Target, a KaiB domain-containing protein from Gammaproteobacteria: MTNKNTTPITISKNLLRLFVLGYTPIAKRAIENLNTVCNRSEISANYAFEVINLYDYPEYAEQEKIIATPLLIIKNKPSPMRLIGDLSNKDKVLEALIIGMLNYD

Starting binder, a nanobody: EVQLVESGGRLVRTGGSLRLSCAASGFNFLFLNMGWFRQAPGKEREVVAAIRSSDNSTTHASFVKGRFTISRDNAKNTVYLQMNSLKPEDTAVYYCAATPNSWIRGPDDYLYWGQGTQVTVSS

Modelled complex:
Amino acid sequence: MTNKNTTPITISKNLLRLFVLGYTPIAKRAIENLNTVCNRSEISANYAFEVINLYDYPEYAEQEKIIATPLLIIKNKPSPMRLIGDLSNKDKVLEALIIGMLNYD
Amino acid sequence: EVQLVESGGRLVRTGGSLRLSCAASGFNFLFLNMGWFRQAPGKEREVVAAIRSSDNSTTHASFVKGRFTISRDNAKNTVYLQMNSLKPEDTAVYYCAATPNSWIRGPDDYLYWGQGTQVTVSS
Repeated sequence: MTNKNTTPITISKNLLRLFVLGYTPIAKRAIENLNTVCNRSEISANYAFEVINLYDYPEYAEQEKIIATPLLIIKNKPSPMRLIGDLSNKDKVLEALIIGMLNYD
Repeated sequence: EVQLVESGGRLVRTGGSLRLSCAASGFNFLFLNMGWFRQAPGKEREVVAAIRSSDNSTTHASFVKGRFTISRDNAKNTVYLQMNSLKPEDTAVYYCAATPNSWIRGPDDYLYWGQGTQVTVSS
């Protein structure tokens, strides 16, 4: 028999937040580039992904010290990782996501 | 490139049933909230139903509650609209829409749109 434990385990996904200021071409590129990197099954299984438009939620700009968009924030210990731009350097994005998975909780 | 392709629209009689399908590609479907919209001639595009990716929770417009049901099949990257007890006022072009946005209040929050499929309900 496999090593099964029927006790419920709460599995929390690391939350990816991509901050944009409107759905400009650079914002759409960042969304699509992030999606491409997350196409790996182990990545998508470990992350929840949301887009936050600063026009709808302007208080995030001050709270997160956002001076440029798009901005990807990946929860990590001891502090979040922050990636600015259209996320076109997919190897850098993938590396950051892997680090976030290994260090999350 | 994200593509949404609707299918299944056709002419049906009043009281009939129809199932619309929308196949999504070019984006991880597990990150997409999906919606069905419709636009009748001379009217504004309106939400019919939506389904969230995170928990499959659904909302339906009050004018279709009990008659239409949205569902999704993540293995097939497809969202469906089951339409029962069809009425002539359901005649419209039906659009599939998708978004990774966490805040969904109306059509402006949906980033990706299909070309639409015509549903015509005759008396």

The site spanned helical residues of the target (Ile31, Asn35, Cys38, Ser44), strand residues from Tyr47 to Asn53, and loop residues Tyr23, Asp56 and Tyr57. Numbering is sequential along each chain and follows no antibody scheme.

The starting nanobody engaged this surface through two binding loops. In CDR1, Phe27 lay against target Ile31, Asn35 and Phe49, the Asn28 backbone hydrogen-bonded to target Asn35, and Phe31 rested on target Cys38, Ser44 and Phe49. In CDR3, Pro100 and Ser102 met the target's strand, Asn101 and Leu111 its Tyr23, and Trp103 its Tyr57, while Asp109 sat near its Asp56.

All structures and outcomes here were predicted by computation, and none was measured.

## Candidate 1: asparagine 101 to aspartate

Changing asparagine 101 to aspartate in CDR3 was predicted to improve binding over the start. Both residues lay against target Tyr23 and hydrogen-bonded to it. A carboxylate may accept that bond more strongly than an amide, enough to offset the new negative charge near target Asp56. This candidate became the running best.

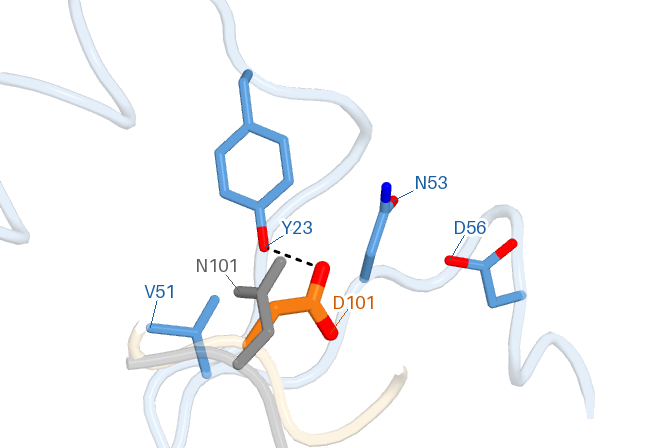
Binder asparagine 101 (gray) to aspartate (orange), with target Tyr23, Val51, Asn53 and Asp56 in blue. Here and below, any dashes link polar atoms that lie close in one sampled model; a bond that most other predictions lack is treated as absent in the text.

## Candidate 2: leucine 111 to valine

The CDR3 replacement of leucine 111 to valine was inferior by the score, so leucine stayed. Valine still touched target Tyr23 and added target Lys28. Elsewhere, binder Asn28 gained a hydrogen bond to target Asn39, while binder Ser102 lost its side-chain bond to the target's Val51 backbone. These mixed changes offered no clear explanation.

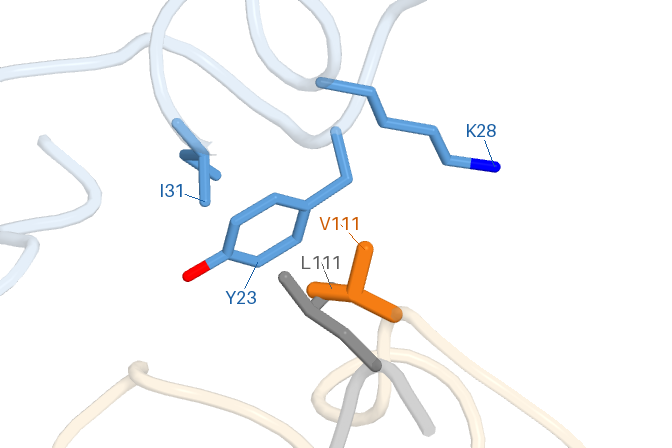
Binder leucine 111 to valine, with target Tyr23, Lys28 and Ile31.

## Candidate 3: phenylalanine 31 to isoleucine

With phenylalanine 31 changed to isoleucine in CDR1, predicted binding was reduced. In the running best, the ring lay against target Cys38 and Phe49, but the variant could not be placed reliably. A smaller, branched side chain may cover that patch less well than a flat ring.

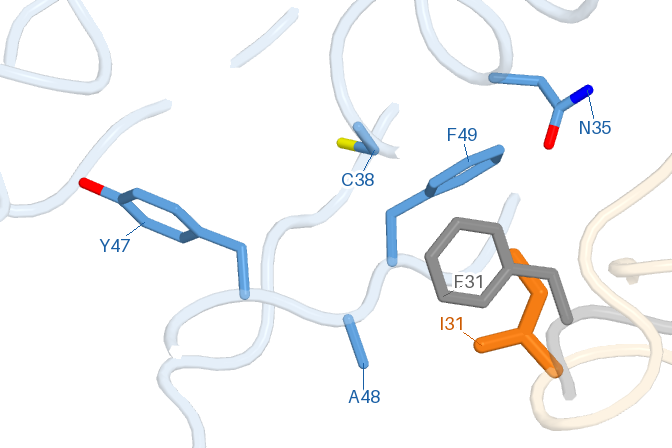
Binder phenylalanine 31 to isoleucine, with target Asn35, Cys38 and Phe49.

## Candidate 4: proline 100 to methionine

Changing proline 100 to methionine in CDR3 was predicted to impair binding severely. Proline had rested on target Val51, and their backbones were hydrogen-bonded. Methionine gave no trustworthy model of the complex. Proline's compact ring restricts the backbone and may have held the loop in shape for pairing with the strand.

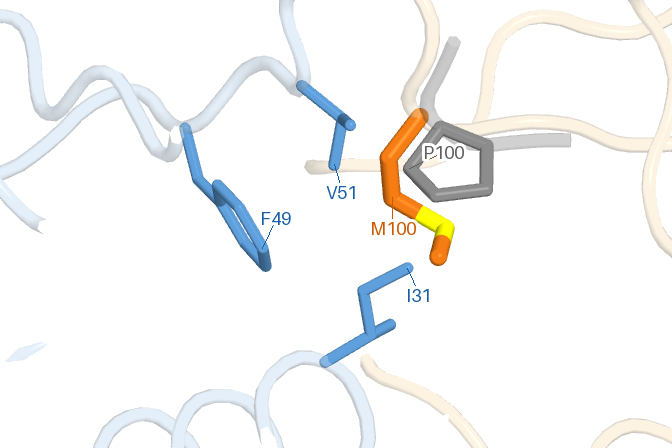
Binder proline 100 to methionine, with target Ile31, Phe49 and Val51.

## Candidate 5: phenylalanine 31 to tyrosine

Phenylalanine 31 to tyrosine was predicted to be highly damaging. It added only a hydroxyl to the ring that met target Cys38 and Phe49, yet the binder's placement became uncertain. The patch may have lacked room for that polar group, or a partner to satisfy it.

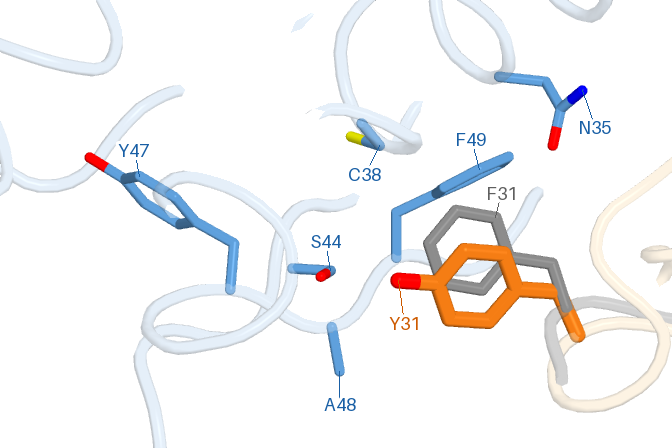
Binder phenylalanine 31 to tyrosine, with target Cys38, Ser44, Tyr47 and Phe49.

## Candidate 6: aspartate 101 to methionine

The candidate carrying aspartate 101 to methionine was predicted to bind far more weakly than the running best. No dependable arrangement emerged. Methionine removed the charge near target Asp56, but it is longer and poorly suited to hydrogen bonding with target Tyr23, which probably mattered more.

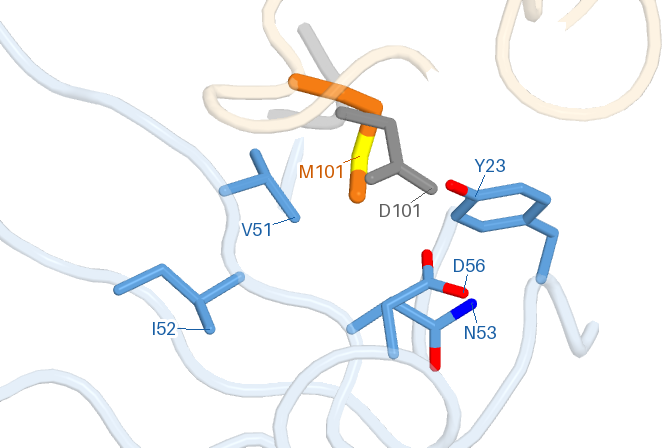
Binder aspartate 101 to methionine, with target Tyr23, Asn53 and Asp56.

## Candidate 7: proline 100 to valine

Proline 100 to valine was inferior by the score. Valine preserved the packing and backbone bond with target Val51 and also reached target Ile31 and Phe49, although binder Ser102 lost touch with target Glu50. The extra hydrophobic contact apparently did not make up for losing proline's shape and restraint.

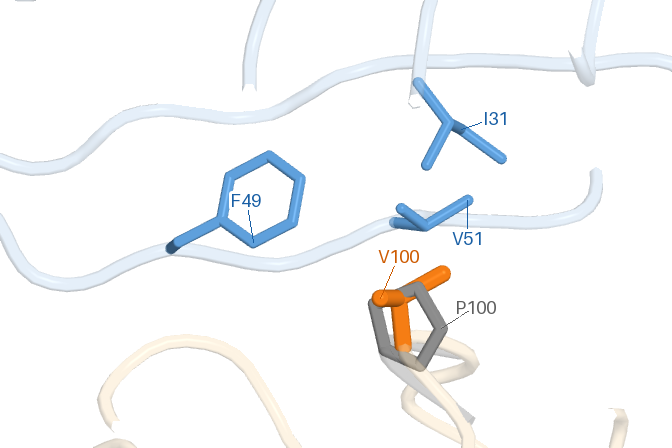
Binder proline 100 to valine, with target Ile31, Phe49 and Val51.

## Candidate 8: serine 102 to valine

Predicted binding was improved when CDR3 serine 102 changed to valine. Serine had touched target Glu50 and bonded to the target's Val51 backbone through both its hydroxyl and its own backbone. Valine gave up the hydroxyl bond, kept the rest, and added contact with target Ile52 and Tyr57. Its branched, nonpolar side chain favors an extended backbone, which plausibly suited a position alongside a strand. Val102 joined Asp101 in the running best.

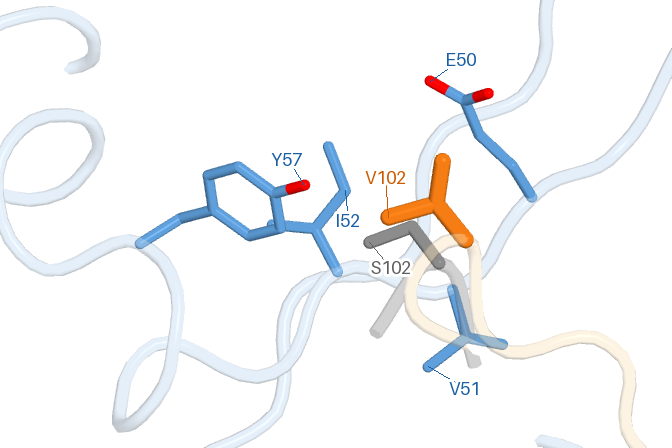
Binder serine 102 to valine, with target Glu50, Val51, Ile52 and Tyr57.

## Candidate 9: proline 100 to leucine

Changing proline 100 to leucine greatly reduced predicted binding. Proline now lay against target Phe49 as well as Val51, whereas the leucine variant had no convincing placement. Like methionine, leucine cost more than valine had, suggesting that space here was limited.

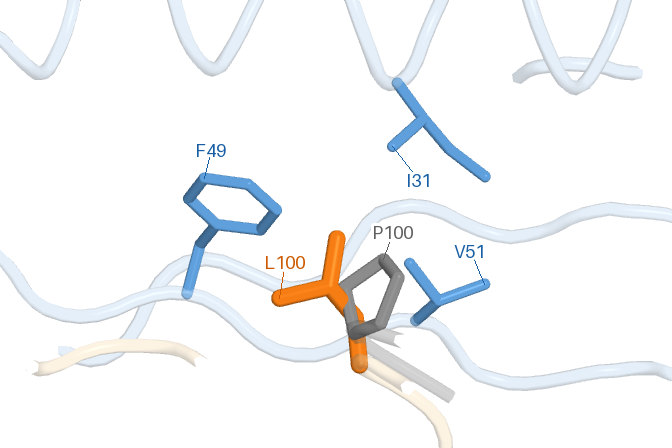
Binder proline 100 to leucine, with target Ile31, Phe49 and Val51.

## Candidate 10: serine 57 to glutamine

Serine 57 to glutamine, in CDR2, left predicted binding essentially unchanged. Neither residue made a consistent contact with the target, which probably explains the tolerance. Binder Phe31 lost contact with target Ser44 at no evident cost. The replacement was not carried forward.

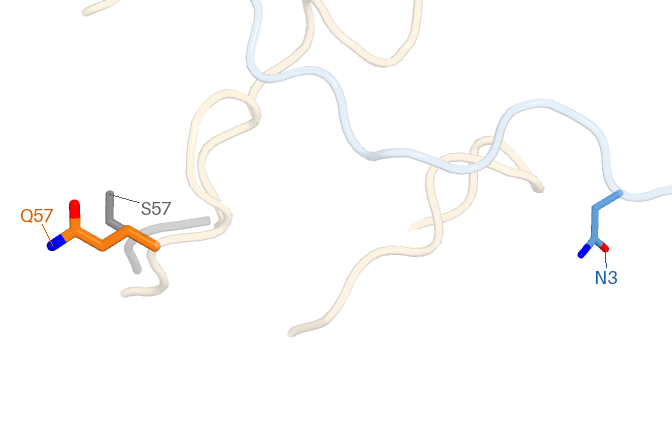
Binder serine 57 to glutamine, with target Asn3.

## Candidate 11: asparagine 28 to serine

In CDR1, asparagine 28 to serine was predicted to impair binding greatly. Asparagine had bonded to target Asn35 through its backbone, and the variant's position on the target was unresolved. Serine has the same backbone atoms, so that contact alone did not explain the loss. The asparagine side chain may have helped shape the loop.

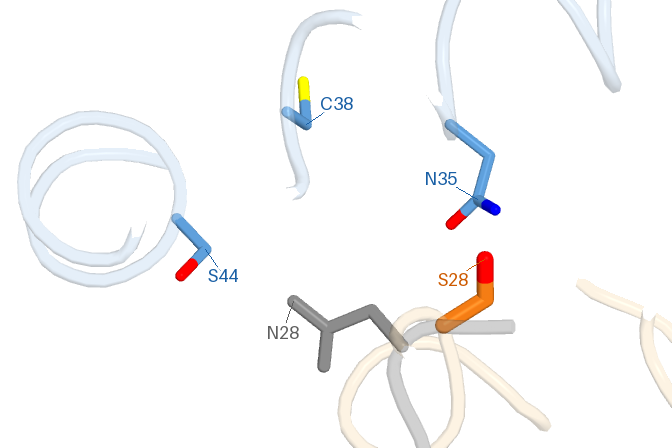
Binder asparagine 28 to serine, laid onto the earlier design's pose, with target Asn35, Cys38 and Ser44.

## Candidate 12: phenylalanine 31 to arginine

With phenylalanine 31 changed to arginine, the nanobody was predicted to bind more weakly. Arginine kept contact with target Cys38 and Phe49, though not Ser44, and hydrogen-bonded to the target's Asn35 and Cys38 backbones and Asn35 and Asn39 side chains. Binder Phe27, Asn28 and Leu111 gained contacts with target Glu32, Asn39 and Lys28, respectively, while binder Pro100 lost target Phe49. The new bonds may not have repaid the cost of removing the ring and stripping water from a charged group.

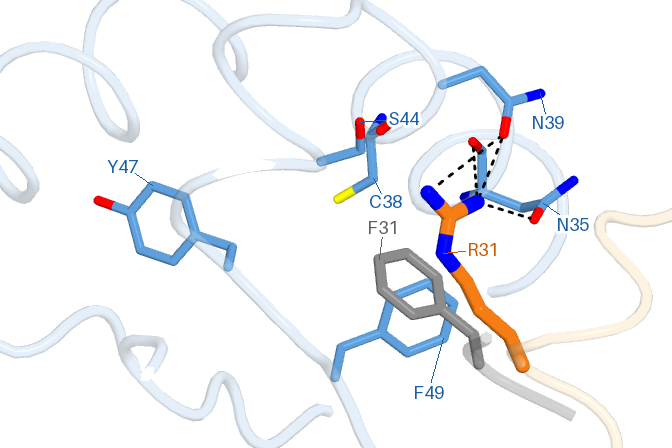
Binder phenylalanine 31 to arginine, with target Asn35, Cys38, Asn39 and Phe49.

## Candidate 13: phenylalanine 31 to isoleucine

Phenylalanine 31 to isoleucine, this time in a binder carrying Val102, was far inferior by the score. The ring had covered target Cys38, Ser44 and Phe49, and isoleucine again left the complex ill defined. The added CDR3 packing did not appear to relieve the need for phenylalanine.

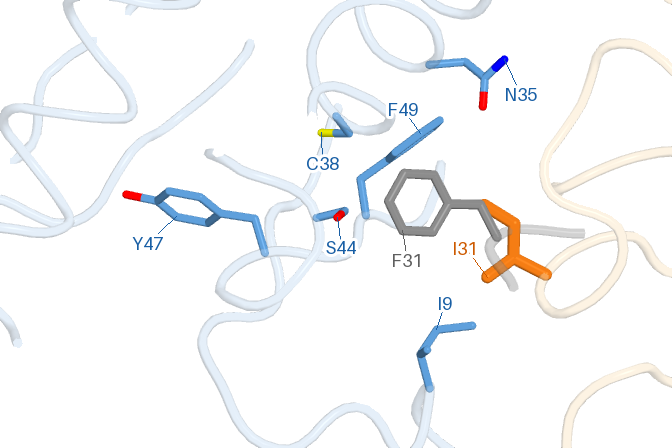
Binder phenylalanine 31 to isoleucine, with target Cys38, Ser44, Tyr47 and Phe49.

## Candidate 14: phenylalanine 27 to tyrosine

The CDR1 change of phenylalanine 27 to tyrosine was predicted to be very damaging. Phenylalanine had leaned on the target helix at Ile31 and Asn35, while tyrosine yielded no reliable complex. As at binder position 31, the hydroxyl may have been crowded or buried without a partner.

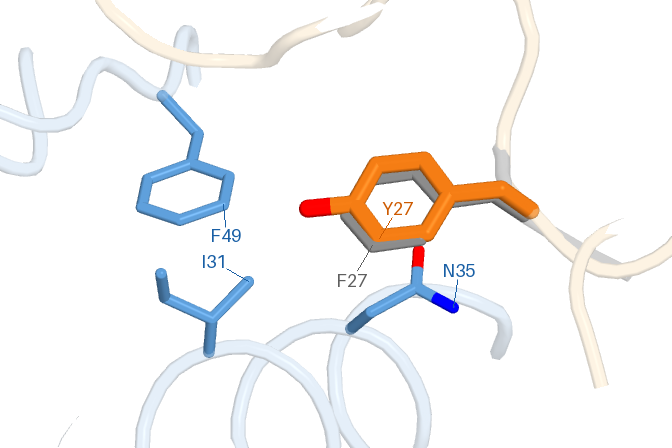
Binder phenylalanine 27 to tyrosine, with target Ile31, Asn35 and Phe49.

## Candidate 15: tryptophan 103 to glutamate

With tryptophan 103 changed to glutamate in CDR3, the nanobody was predicted to bind far more tightly. Both side chains lay against target Asp56 and Tyr57, but glutamate also hydrogen-bonded to that tyrosine. This loop may suit a flexible acceptor better than a bulky ring, even with an acidic residue nearby. Glu103 was carried into the running best.

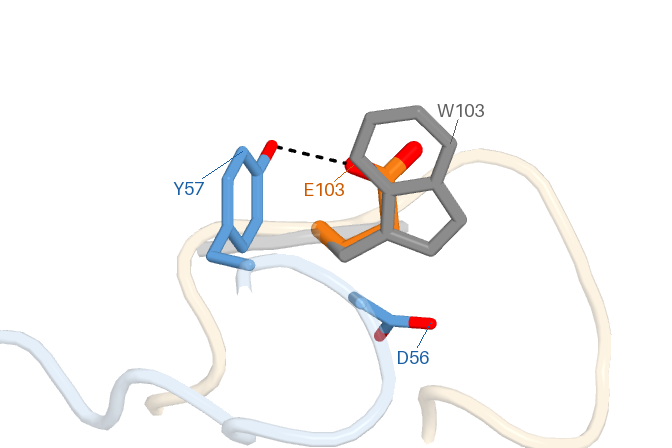
Binder tryptophan 103 to glutamate, with target Asp56 and Tyr57.

## Candidate 16: asparagine 28 to proline

Asparagine 28 to proline sharply reduced predicted binding. In the running best, asparagine bonded to target Asn35 through its backbone and to target Ser44 through its side chain. The variant could not be positioned with confidence. Proline lacks a backbone NH and, like serine, the side-chain amide, so both bonding and loop shape may have suffered.

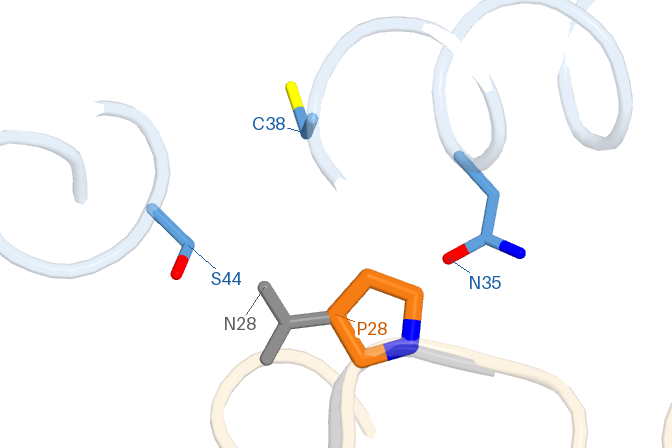
Binder asparagine 28 to proline, laid onto the earlier design's pose, with target Asn35, Cys38 and Ser44.

## Candidate 17: aspartate 101 to histidine

Aspartate 101 to histidine was far inferior by the score. Histidine touched target Tyr23, Val51, Ile52, Asn53 and Asp56, bonding to the Asn53 backbone and to Asp56. However, the hydrogen bond to target Tyr23 disappeared, and binder Pro100 lost contact with target Phe49. Together with the methionine result, this suggested that a short side chain bonded to Tyr23 mattered more than broad contact or relief of charge repulsion.

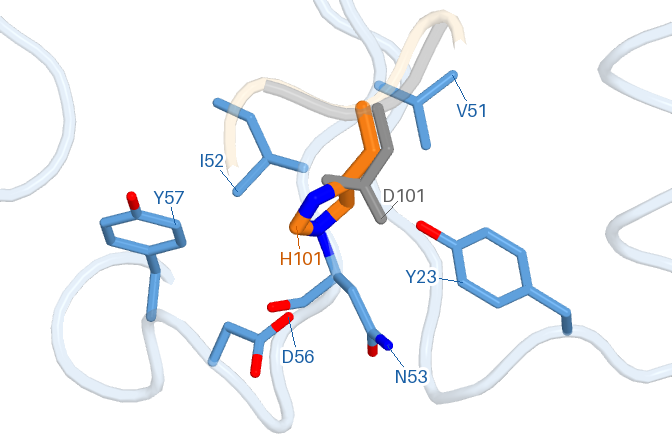
Binder aspartate 101 to histidine, with target Tyr23, Val51, Ile52, Asn53 and Asp56.

## The overall best design

Candidate 15, combining Asp101, Val102 and Glu103, was the best of the series. It was far superior to the start by the score, and its interface was predicted with confidence.

Final sequence: EVQLVESGGRLVRTGGSLRLSCAASGFNFLFLNMGWFRQAPGKEREVVAAIRSSDNSTTHASFVKGRFTISRDNAKNTVYLQMNSLKPEDTAVYYCAATPDVEIRGPDDYLYWGQGTQVTVSS

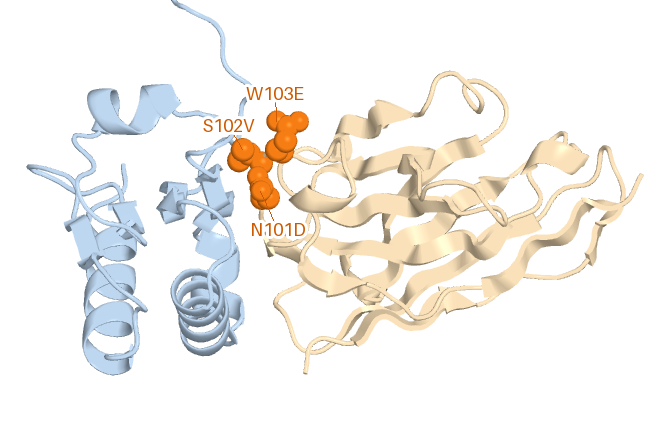
The whole final complex, with the target pale blue, the binder pale orange and the side chains that differ from the start as orange spheres.

## What this target wants from a binder

In CDR1, the predictions favored phenylalanine at position 27, against target Ile31 and Asn35, and at position 31, against target Cys38, Ser44 and Phe49. Between them they favored Asn28, bonded to target Asn35 and Ser44.

In CDR3, they favored compact, nonpolar Pro100 and Val102, whose backbones paired with target Val51. These alternated with acidic hydrogen-bond acceptors, Asp101 for target Tyr23 and Glu103 for target Tyr57. Leucine was preferred to valine at binder position 111, also beside target Tyr23.

The predictions argued against tyrosine at binder position 27 or 31, isoleucine or arginine at 31, serine or proline at 28, and larger side chains at 100 or 101. Extra contacts alone were a poor guide: binder Arg31, Val100 and His101 all added some, and all were predicted to weaken binding.